Designing a minibinder against dihydroneopterin aldolase

The surface covered by this binder consists of two helical stretches and the loop between them, with nonpolar side chains and exposed backbone flanked by charged residues. It belongs to dihydroneopterin aldolase from the TACK group of archaea. The binder has 74 residues and meets this surface with its second helix and its first two strands. All structures here are computed rather than measured, as is every verdict on whether a mutation helps, harms or preserves binding.

Target sequence: MREDPARRFFAQDLSDRERAAFEAGIALATLYHQFIGAPLPSTRRGVRALERAMEEAVKQQPYREHVEVHIERGGRRGRRGPYGYGSLTGEALRARVVVRYGRARVYAALRYVPELKFPLMYVERVEEC

Starting binder: MSEYEKKAEELIKEAKEAVKNGAKKIRIHENGSVITERFDSDIEEDRQDNLAVLIALLKHFGRKGSPIDITIEQ

Predicted starting complex, target first:
């Protein structure tokens, strides 16, 4: 039995692949816009705790099989000793999501692409399952 | 200070008191999202790291002007 009460609002001929890609895009965009600007913990342990909180929060929505968040600590603004911290920037945030909808699985990523000077969100792979 | 930032500060005080009193989980409810922090580790550093993350996120959402609340599991 289908458990998607929202299906009737989508285009009649929308494929599982197209729906999964759409949902993956929402997941990455939500992750980015919800957390960009948050104060970064000053320790590696604290950053790992933030990464886990973000992963868990994003994974709560439907179709999200896996969420992986990695925050790179290379920014100069984040190194202020015991009293200082930077904020989460688009350059530092990396993420991957795996979305399953029906017979499709989509692998999508968020990462800063230096050549584009842009935190790009993109579909890496689509497969049937 | 905006009303959203004032709410965040109130929630931070509540969260700190709850952790002091042995709370095991605190959930931030932000605009339909739920972010969970756990405080049941035997390692104090883990609990303090998690509290610091919770506080940082509450401040962040307050500055953004997001509707937020928390629920506490003792």

Each candidate is made from the working design, meaning the best so far, and compared with it. At first this is the starting binder.

We begin with L57R. Binder L57, on helix 2, rests against target F35 and L50. The mutation is predicted to weaken binding greatly, and no reliable bound arrangement emerges. The likely cause is that arginine brings a charge into a nonpolar patch, where it loses water without gaining a partner.

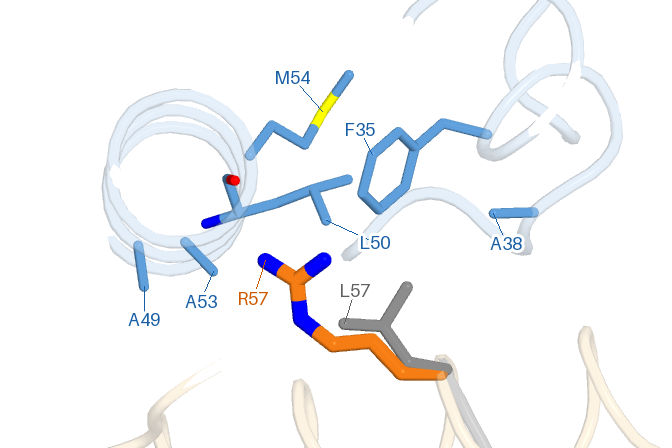
L57R overlaid on the working design's pose near target F35 and L50, with the old side chain gray, the new one orange and target residues blue. Throughout, dashed lines are the polar contacts of just the one model drawn; the text counts only contacts that most of the models share.

D49Y replaces a helix 2 aspartate that forms a salt bridge with target R45. This candidate underperforms badly in silico and cannot be placed with confidence. Tyrosine is neutral and much larger, so both lost charge pairing and crowding are plausible.

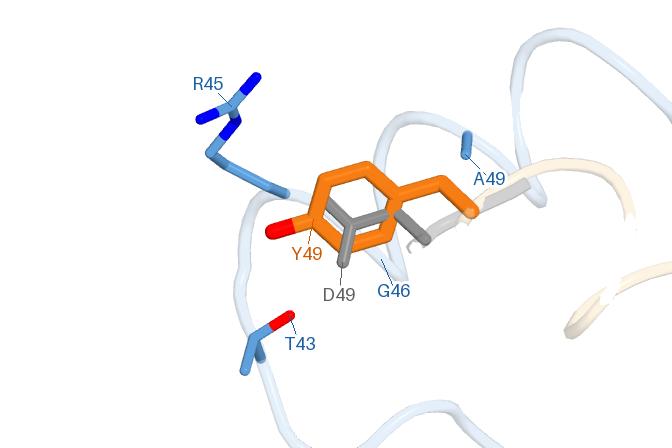
D49Y beside target T43, R45, G46 and A49.

In V34Y/V53I/A56M, three side chains grow. Binder V34, on strand 2, grazes target A57 and Q60, while on helix 2, V53 lies against target A49 and L50 and A56 against target P39. The predicted effect is negative. The binding mode becomes uncertain, perhaps because added bulk holds the surfaces apart, but no single mutation can be blamed.

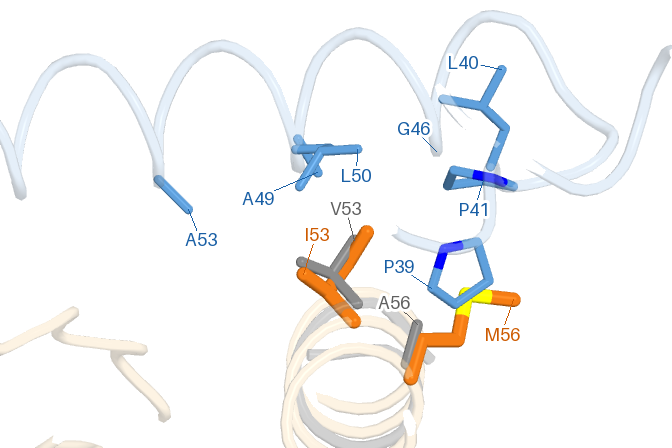
V53I and A56M with target P39, P41, A49 and L50.

Next comes T36Y/H60V/K64L. Binder T36, on strand 2, brushes target E56 and Q60. On helix 2, H60 hydrogen bonds to the backbone of target Q34 and A38 and nestles against G37 and A38, while K64 bonds to the backbone of target H33. The candidate is predicted to bind far more weakly, with no dependable pose. Valine and leucine side chains cannot form hydrogen bonds, which may explain the loss, though the tyrosine could contribute.

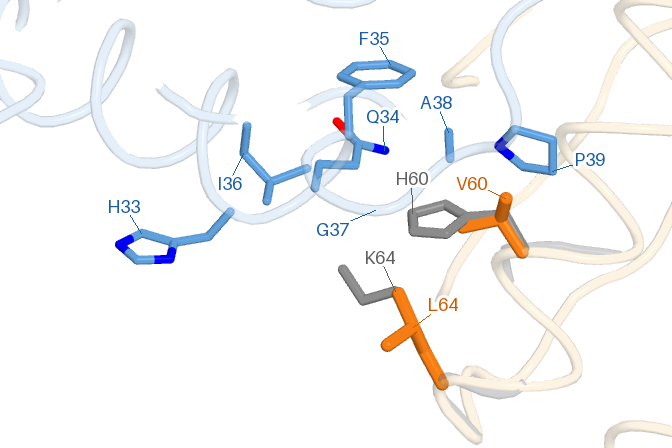
H60V and K64L superimposed on the working design's pose, alongside target H33 through P39.

A56K lengthens the helix 2 alanine that touches target P39. It is computed to be unfavorable. The lysine reaches target L40 and P41 as well as P39, so wider contact does not guarantee improvement. Holding a flexible, charged chain against a nonpolar loop probably costs more than it returns.

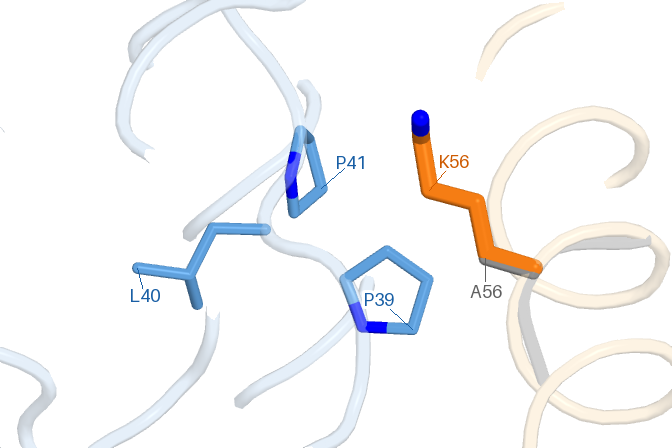
A56K next to target P39, L40 and P41.

D49W/F61N alters two helix 2 residues, the aspartate paired with target R45 and a phenylalanine leaning on target Q34. The predicted effect is strongly negative, and no convincing complex forms. As with D49Y, an aromatic ring displaces the acid, which suggests a shared cause, although losing the F61 ring may also matter.

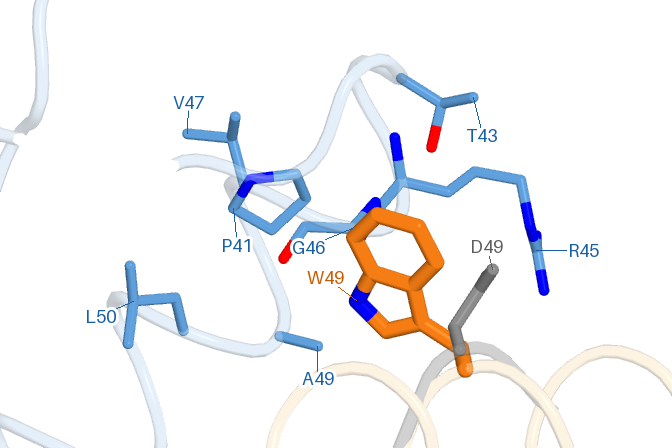
D49W laid over the working design's pose near target T43, R45 and G46.

I35V/E45W shortens a strand 2 isoleucine seated on target F35 and A57 and replaces a helix 2 glutamate lying along target R45. In silico, the pair underperforms severely. Without a trustworthy pose, we cannot separate poorer nonpolar packing from the difficulty of accommodating tryptophan.

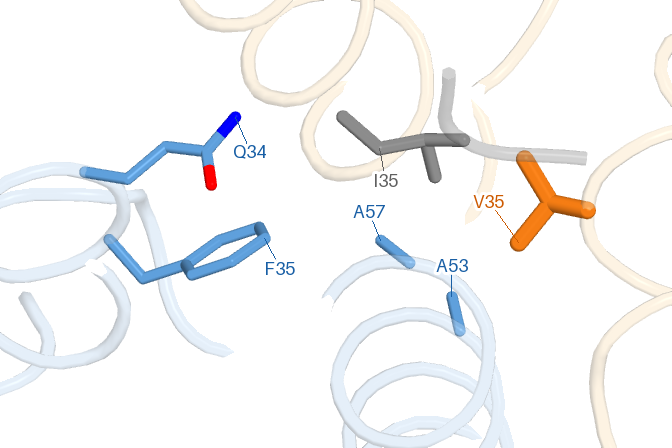
I35V overlaid on the working design's pose near target F35, A53 and A57.

G32S/E45D changes a loop glycine with no lasting target contact and the same glutamate beside target R45. Predicted binding is essentially unchanged, so neither mutation is kept. Binder S32 makes no steady contact, and D45 only skims the arginine. Close packing from position 45 therefore seems dispensable, at least while the acid remains.

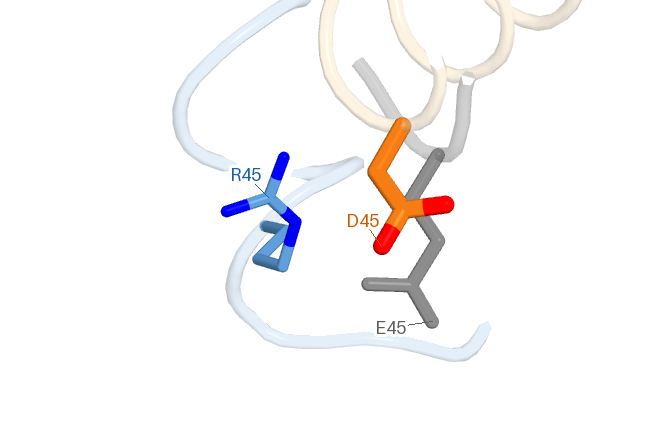
E45D beside target R45.

N50Q adds a methylene to a helix 2 asparagine that lightly touches target A49. It is predicted to weaken binding. The glutamine's own contact stays marginal, but binder I35 gains packing with target A53 and binder T36 with target E56, while binder V53 loses target A49. The longer side chain may tilt the binder toward its strand, though the contacts do not clearly explain the penalty.

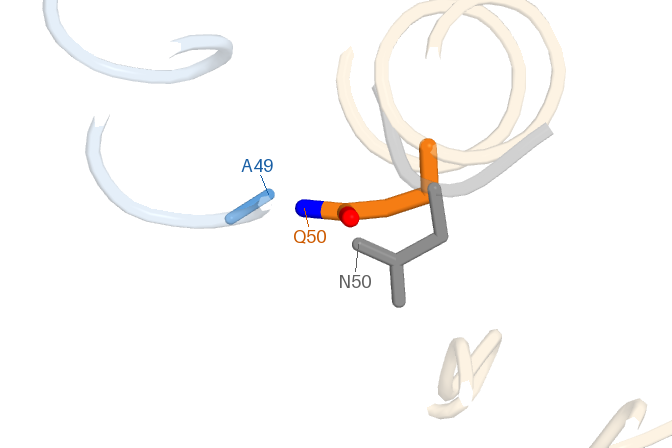
N50Q beside target A49.

V34H/H60L replaces the strand valine at the fringe of target A57 and Q60, and the histidine bonded to the backbone of target Q34 and A38. The combination is computed to be highly unfavorable and leaves the pose unresolved. A nonpolar residue at 60 has again accompanied a large loss, which points to those hydrogen bonds, though neither candidate isolates them.

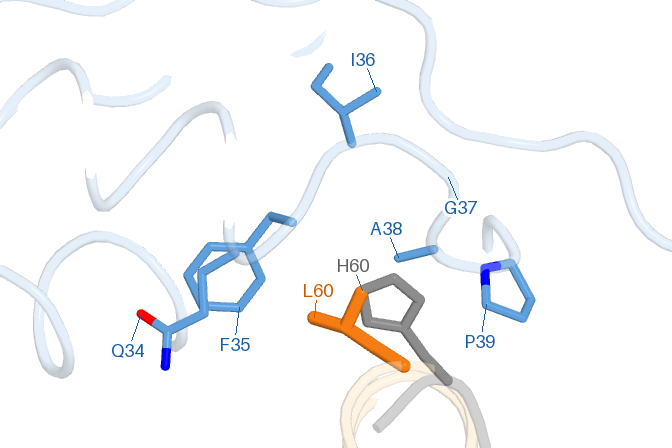
H60L with target Q34 through P39.

Consider D46E/V53A, both on helix 2. Binder D46 forms a salt bridge with target R45, and V53 sits against target A49 and L50. This candidate outperforms the starting binder in silico and becomes the working design. E46 now lies along the arginine, and the alanine keeps both of the valine's partners. Binder I35 also reaches target A53, D49 hydrogen bonds to target T43, and N50 settles against target A49. A smaller residue at 53 may let the helix sit closer, but the credit belongs to the pair.

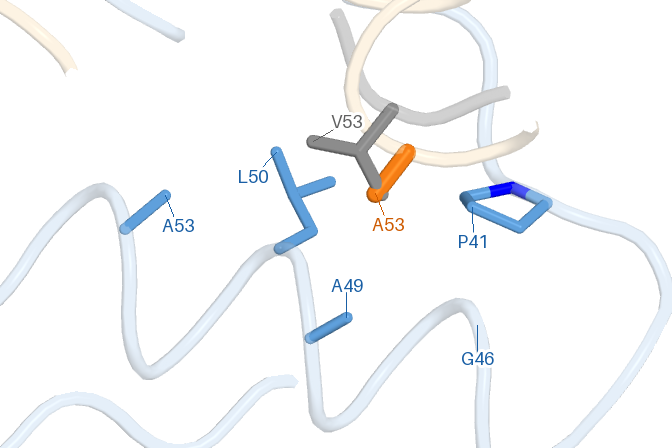
V53A facing target G46, A49 and L50.

A53K puts lysine in place of that new alanine, opposite target A49 and L50. The mutation is predicted to weaken binding sharply, and no credible pose remains. This close-fitting, nonpolar spot probably has no room for a long charged chain.

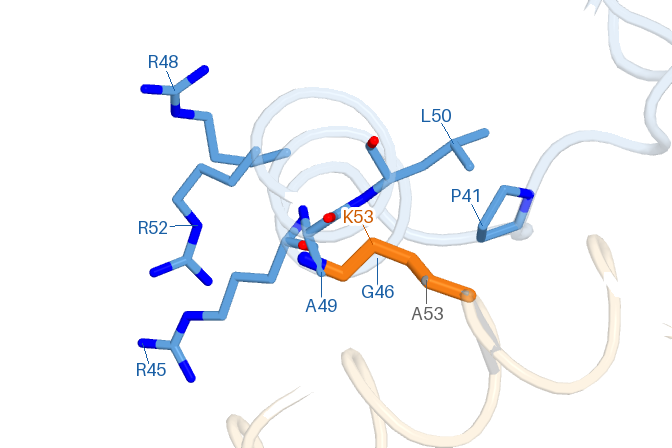
A53K superimposed on the working design's pose near target G46, A49 and L50.

E37A/A52G/A56N spans strand 2 and helix 2. Binder E37 grazes target A49 and A53, binder A52 grazes target P41, and binder A56 rests on target P39. The candidate is predicted to bind much more weakly. N56 keeps the proline contact and adds a hydrogen bond to its backbone, but positions 37 and 52 disengage, and the links from binder D49 to target T43 and binder N50 to target A49 disappear. Glycine may destabilize the helix, or asparagine may push it outward.

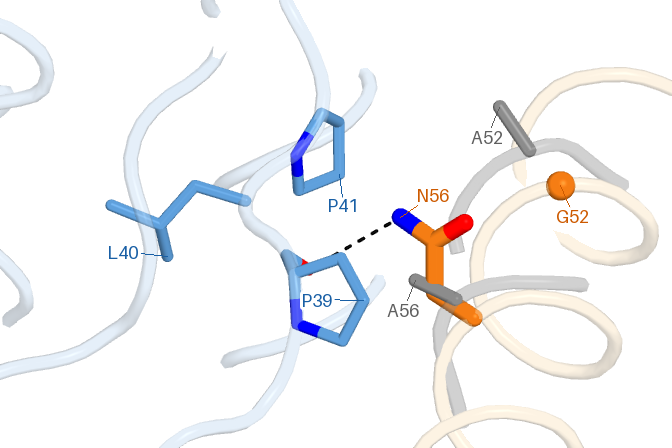
A56N and A52G near target P39, L40 and P41.

In E30Q/D40E/I43D, the strand 1 glutamate hydrogen bonds to target Q34, whereas the two loop residues have no persistent target contact. The predicted effect is positive, and all three mutations are carried forward. Q30 retains the hydrogen bond and D43 forms a salt bridge with target R45, although binder N50 loosens from target A49. Either the new charge pair or a neutral partner for Q34 could account for the gain.

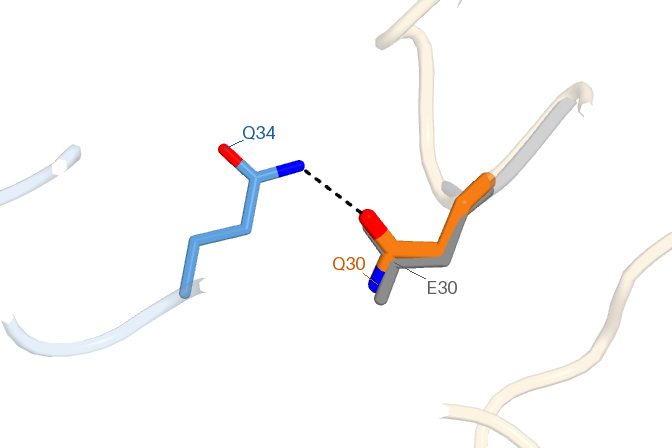
E30Q beside target Q34.

T36K/E46S changes two residues with only glancing contacts, T36 with target A53 and E56, and E46, at this stage, with target R45. It underperforms in silico. K36 remains peripheral and forms no salt bridge with target E56. S46 hydrogen bonds to the arginine and binder E45 packs against it, while a bond from binder S33 to target Q34 is lost. Removing an acid near R45 is one possible cause.

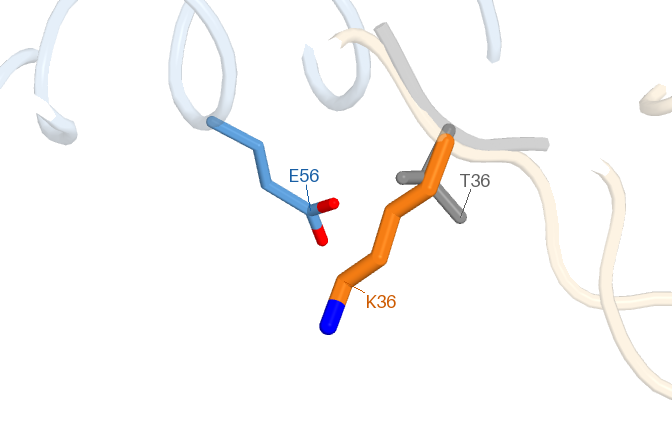
T36K beside target E56.

N50V revisits the helix 2 asparagine, now in faint contact with target A49 and R52. It is predicted to strengthen binding and joins the working design. The valine fits against target A49 and binder D49 against target T43, although binder D43 loses its salt bridge. A compact nonpolar group probably suits the alanine's methyl better than the amide of either asparagine or glutamine.

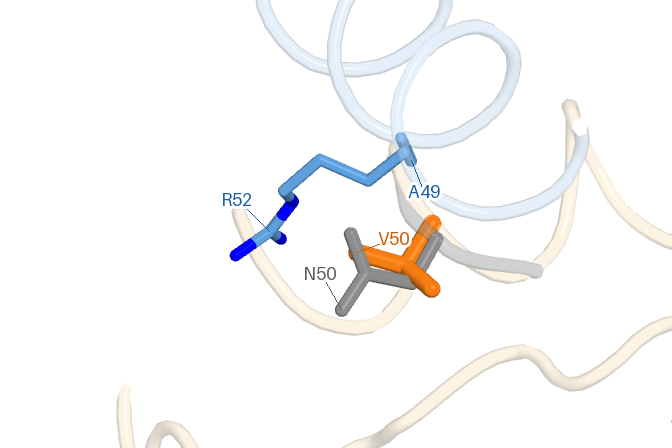
N50V with target A49 and R52.

F61Y adds a hydroxyl to the helix 2 ring that leans on target Q34. This is computed to be very unfavorable. The tyrosine hydrogen bonds to Q34, but binder S33 loses its own bond to that residue, and binder E37 and E46 lose their packing against target A49 and R45, respectively. Accommodating the hydroxyl seems to disturb the fit well beyond its immediate neighbors.

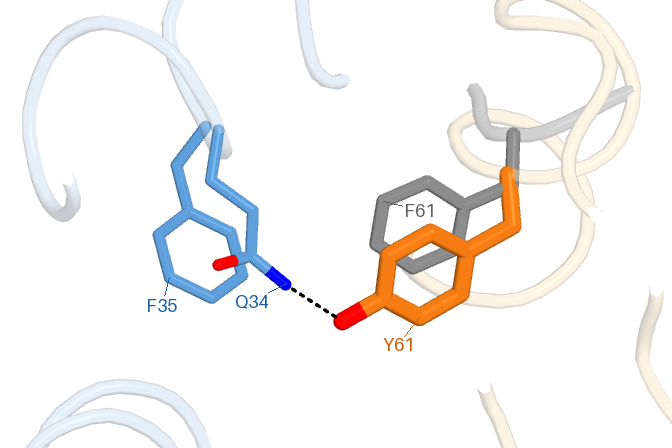
F61Y next to target Q34 and F35.

E37V/I70L replaces the strand 2 glutamate, now resting on target A49, and a strand 3 isoleucine without steady target contact. The candidate is predicted to bind more tightly, and both mutations are retained. V37 just brushes target A53, L70 stays out of contact, and the bond from binder S33 to target Q34 is lost, so the contacts do not explain the gain. Valine's preference for strands, or better packing within the binder, might.

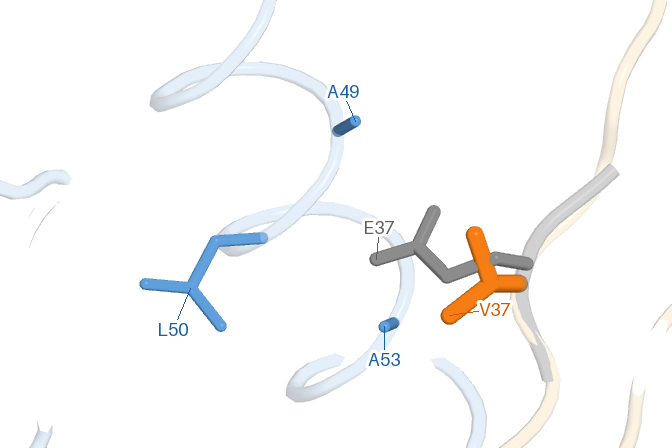
E37V near target A49, L50 and A53.

E5V/E46D changes a helix 1 residue outside the interface and shortens the glutamate that now both packs and forms a salt bridge with target R45. The predicted effect is about neutral, and the working design stands. V5 makes no steady contact, D46 preserves both interactions, and binder V50 also reaches the arginine. Either acid appears to serve at 46, which hints that V53A drove the earlier paired gain.

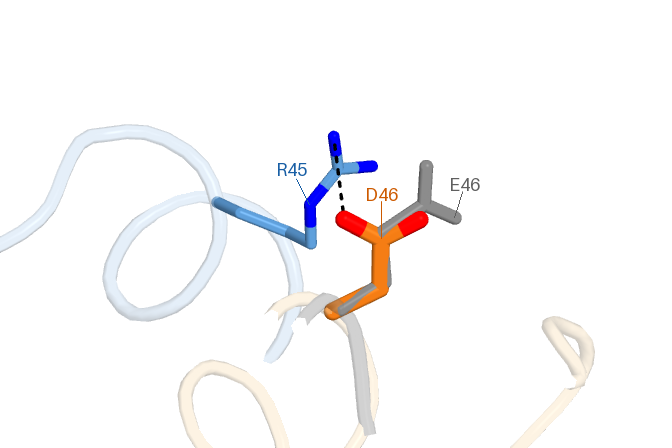
E46D beside target R45.

The best design overall carries E30Q/E37V/D40E/I43D/D46E/N50V/V53A/I70L. It is predicted to bind far more tightly than the starting binder, and its interface is modelled with confidence.

Final binder: MSEYEKKAEELIKEAKEAVKNGAKKIRIHQNGSVITVRFESDDEEERQDVLAALIALLKHFGRKGSPIDLTIEQ

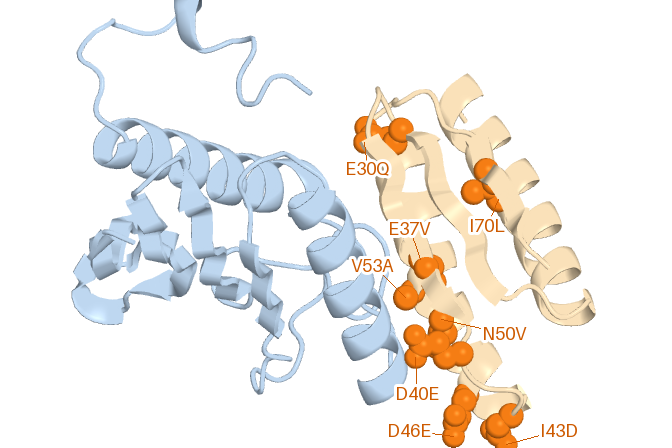
The final complex, with the target pale blue, the binder pale orange and side chains that differ from the start as orange spheres.

What does this target want from a binder? The predictions favor a close nonpolar fit at the center: binder L57 against target F35 and L50, and binder I35 against target F35, A53 and A57. Around these they favor compact side chains, with valine at 50 facing target A49, alanine at 53 facing target A49 and L50, and alanine at 56 facing target P39.

At the edges, the favored design supplies polar partners. Acids at binder positions 46 and 49 pair with target R45, and binder R38, never varied here, pairs with target E56. Binder H60 and K64 hydrogen bond to the target backbone, while binder Q30 bonds to target Q34 and binder F61 covers target Q34 and F35.

The predictions argue against long positive side chains at 53, 56 and 57, aromatic rings at 49, glutamine at 50 and tyrosine at 61. They also disfavor nonpolar replacements for H60, though that evidence comes only from combined mutations. An added contact or hydrogen bond is worth pursuing only if the rest of the interface still fits.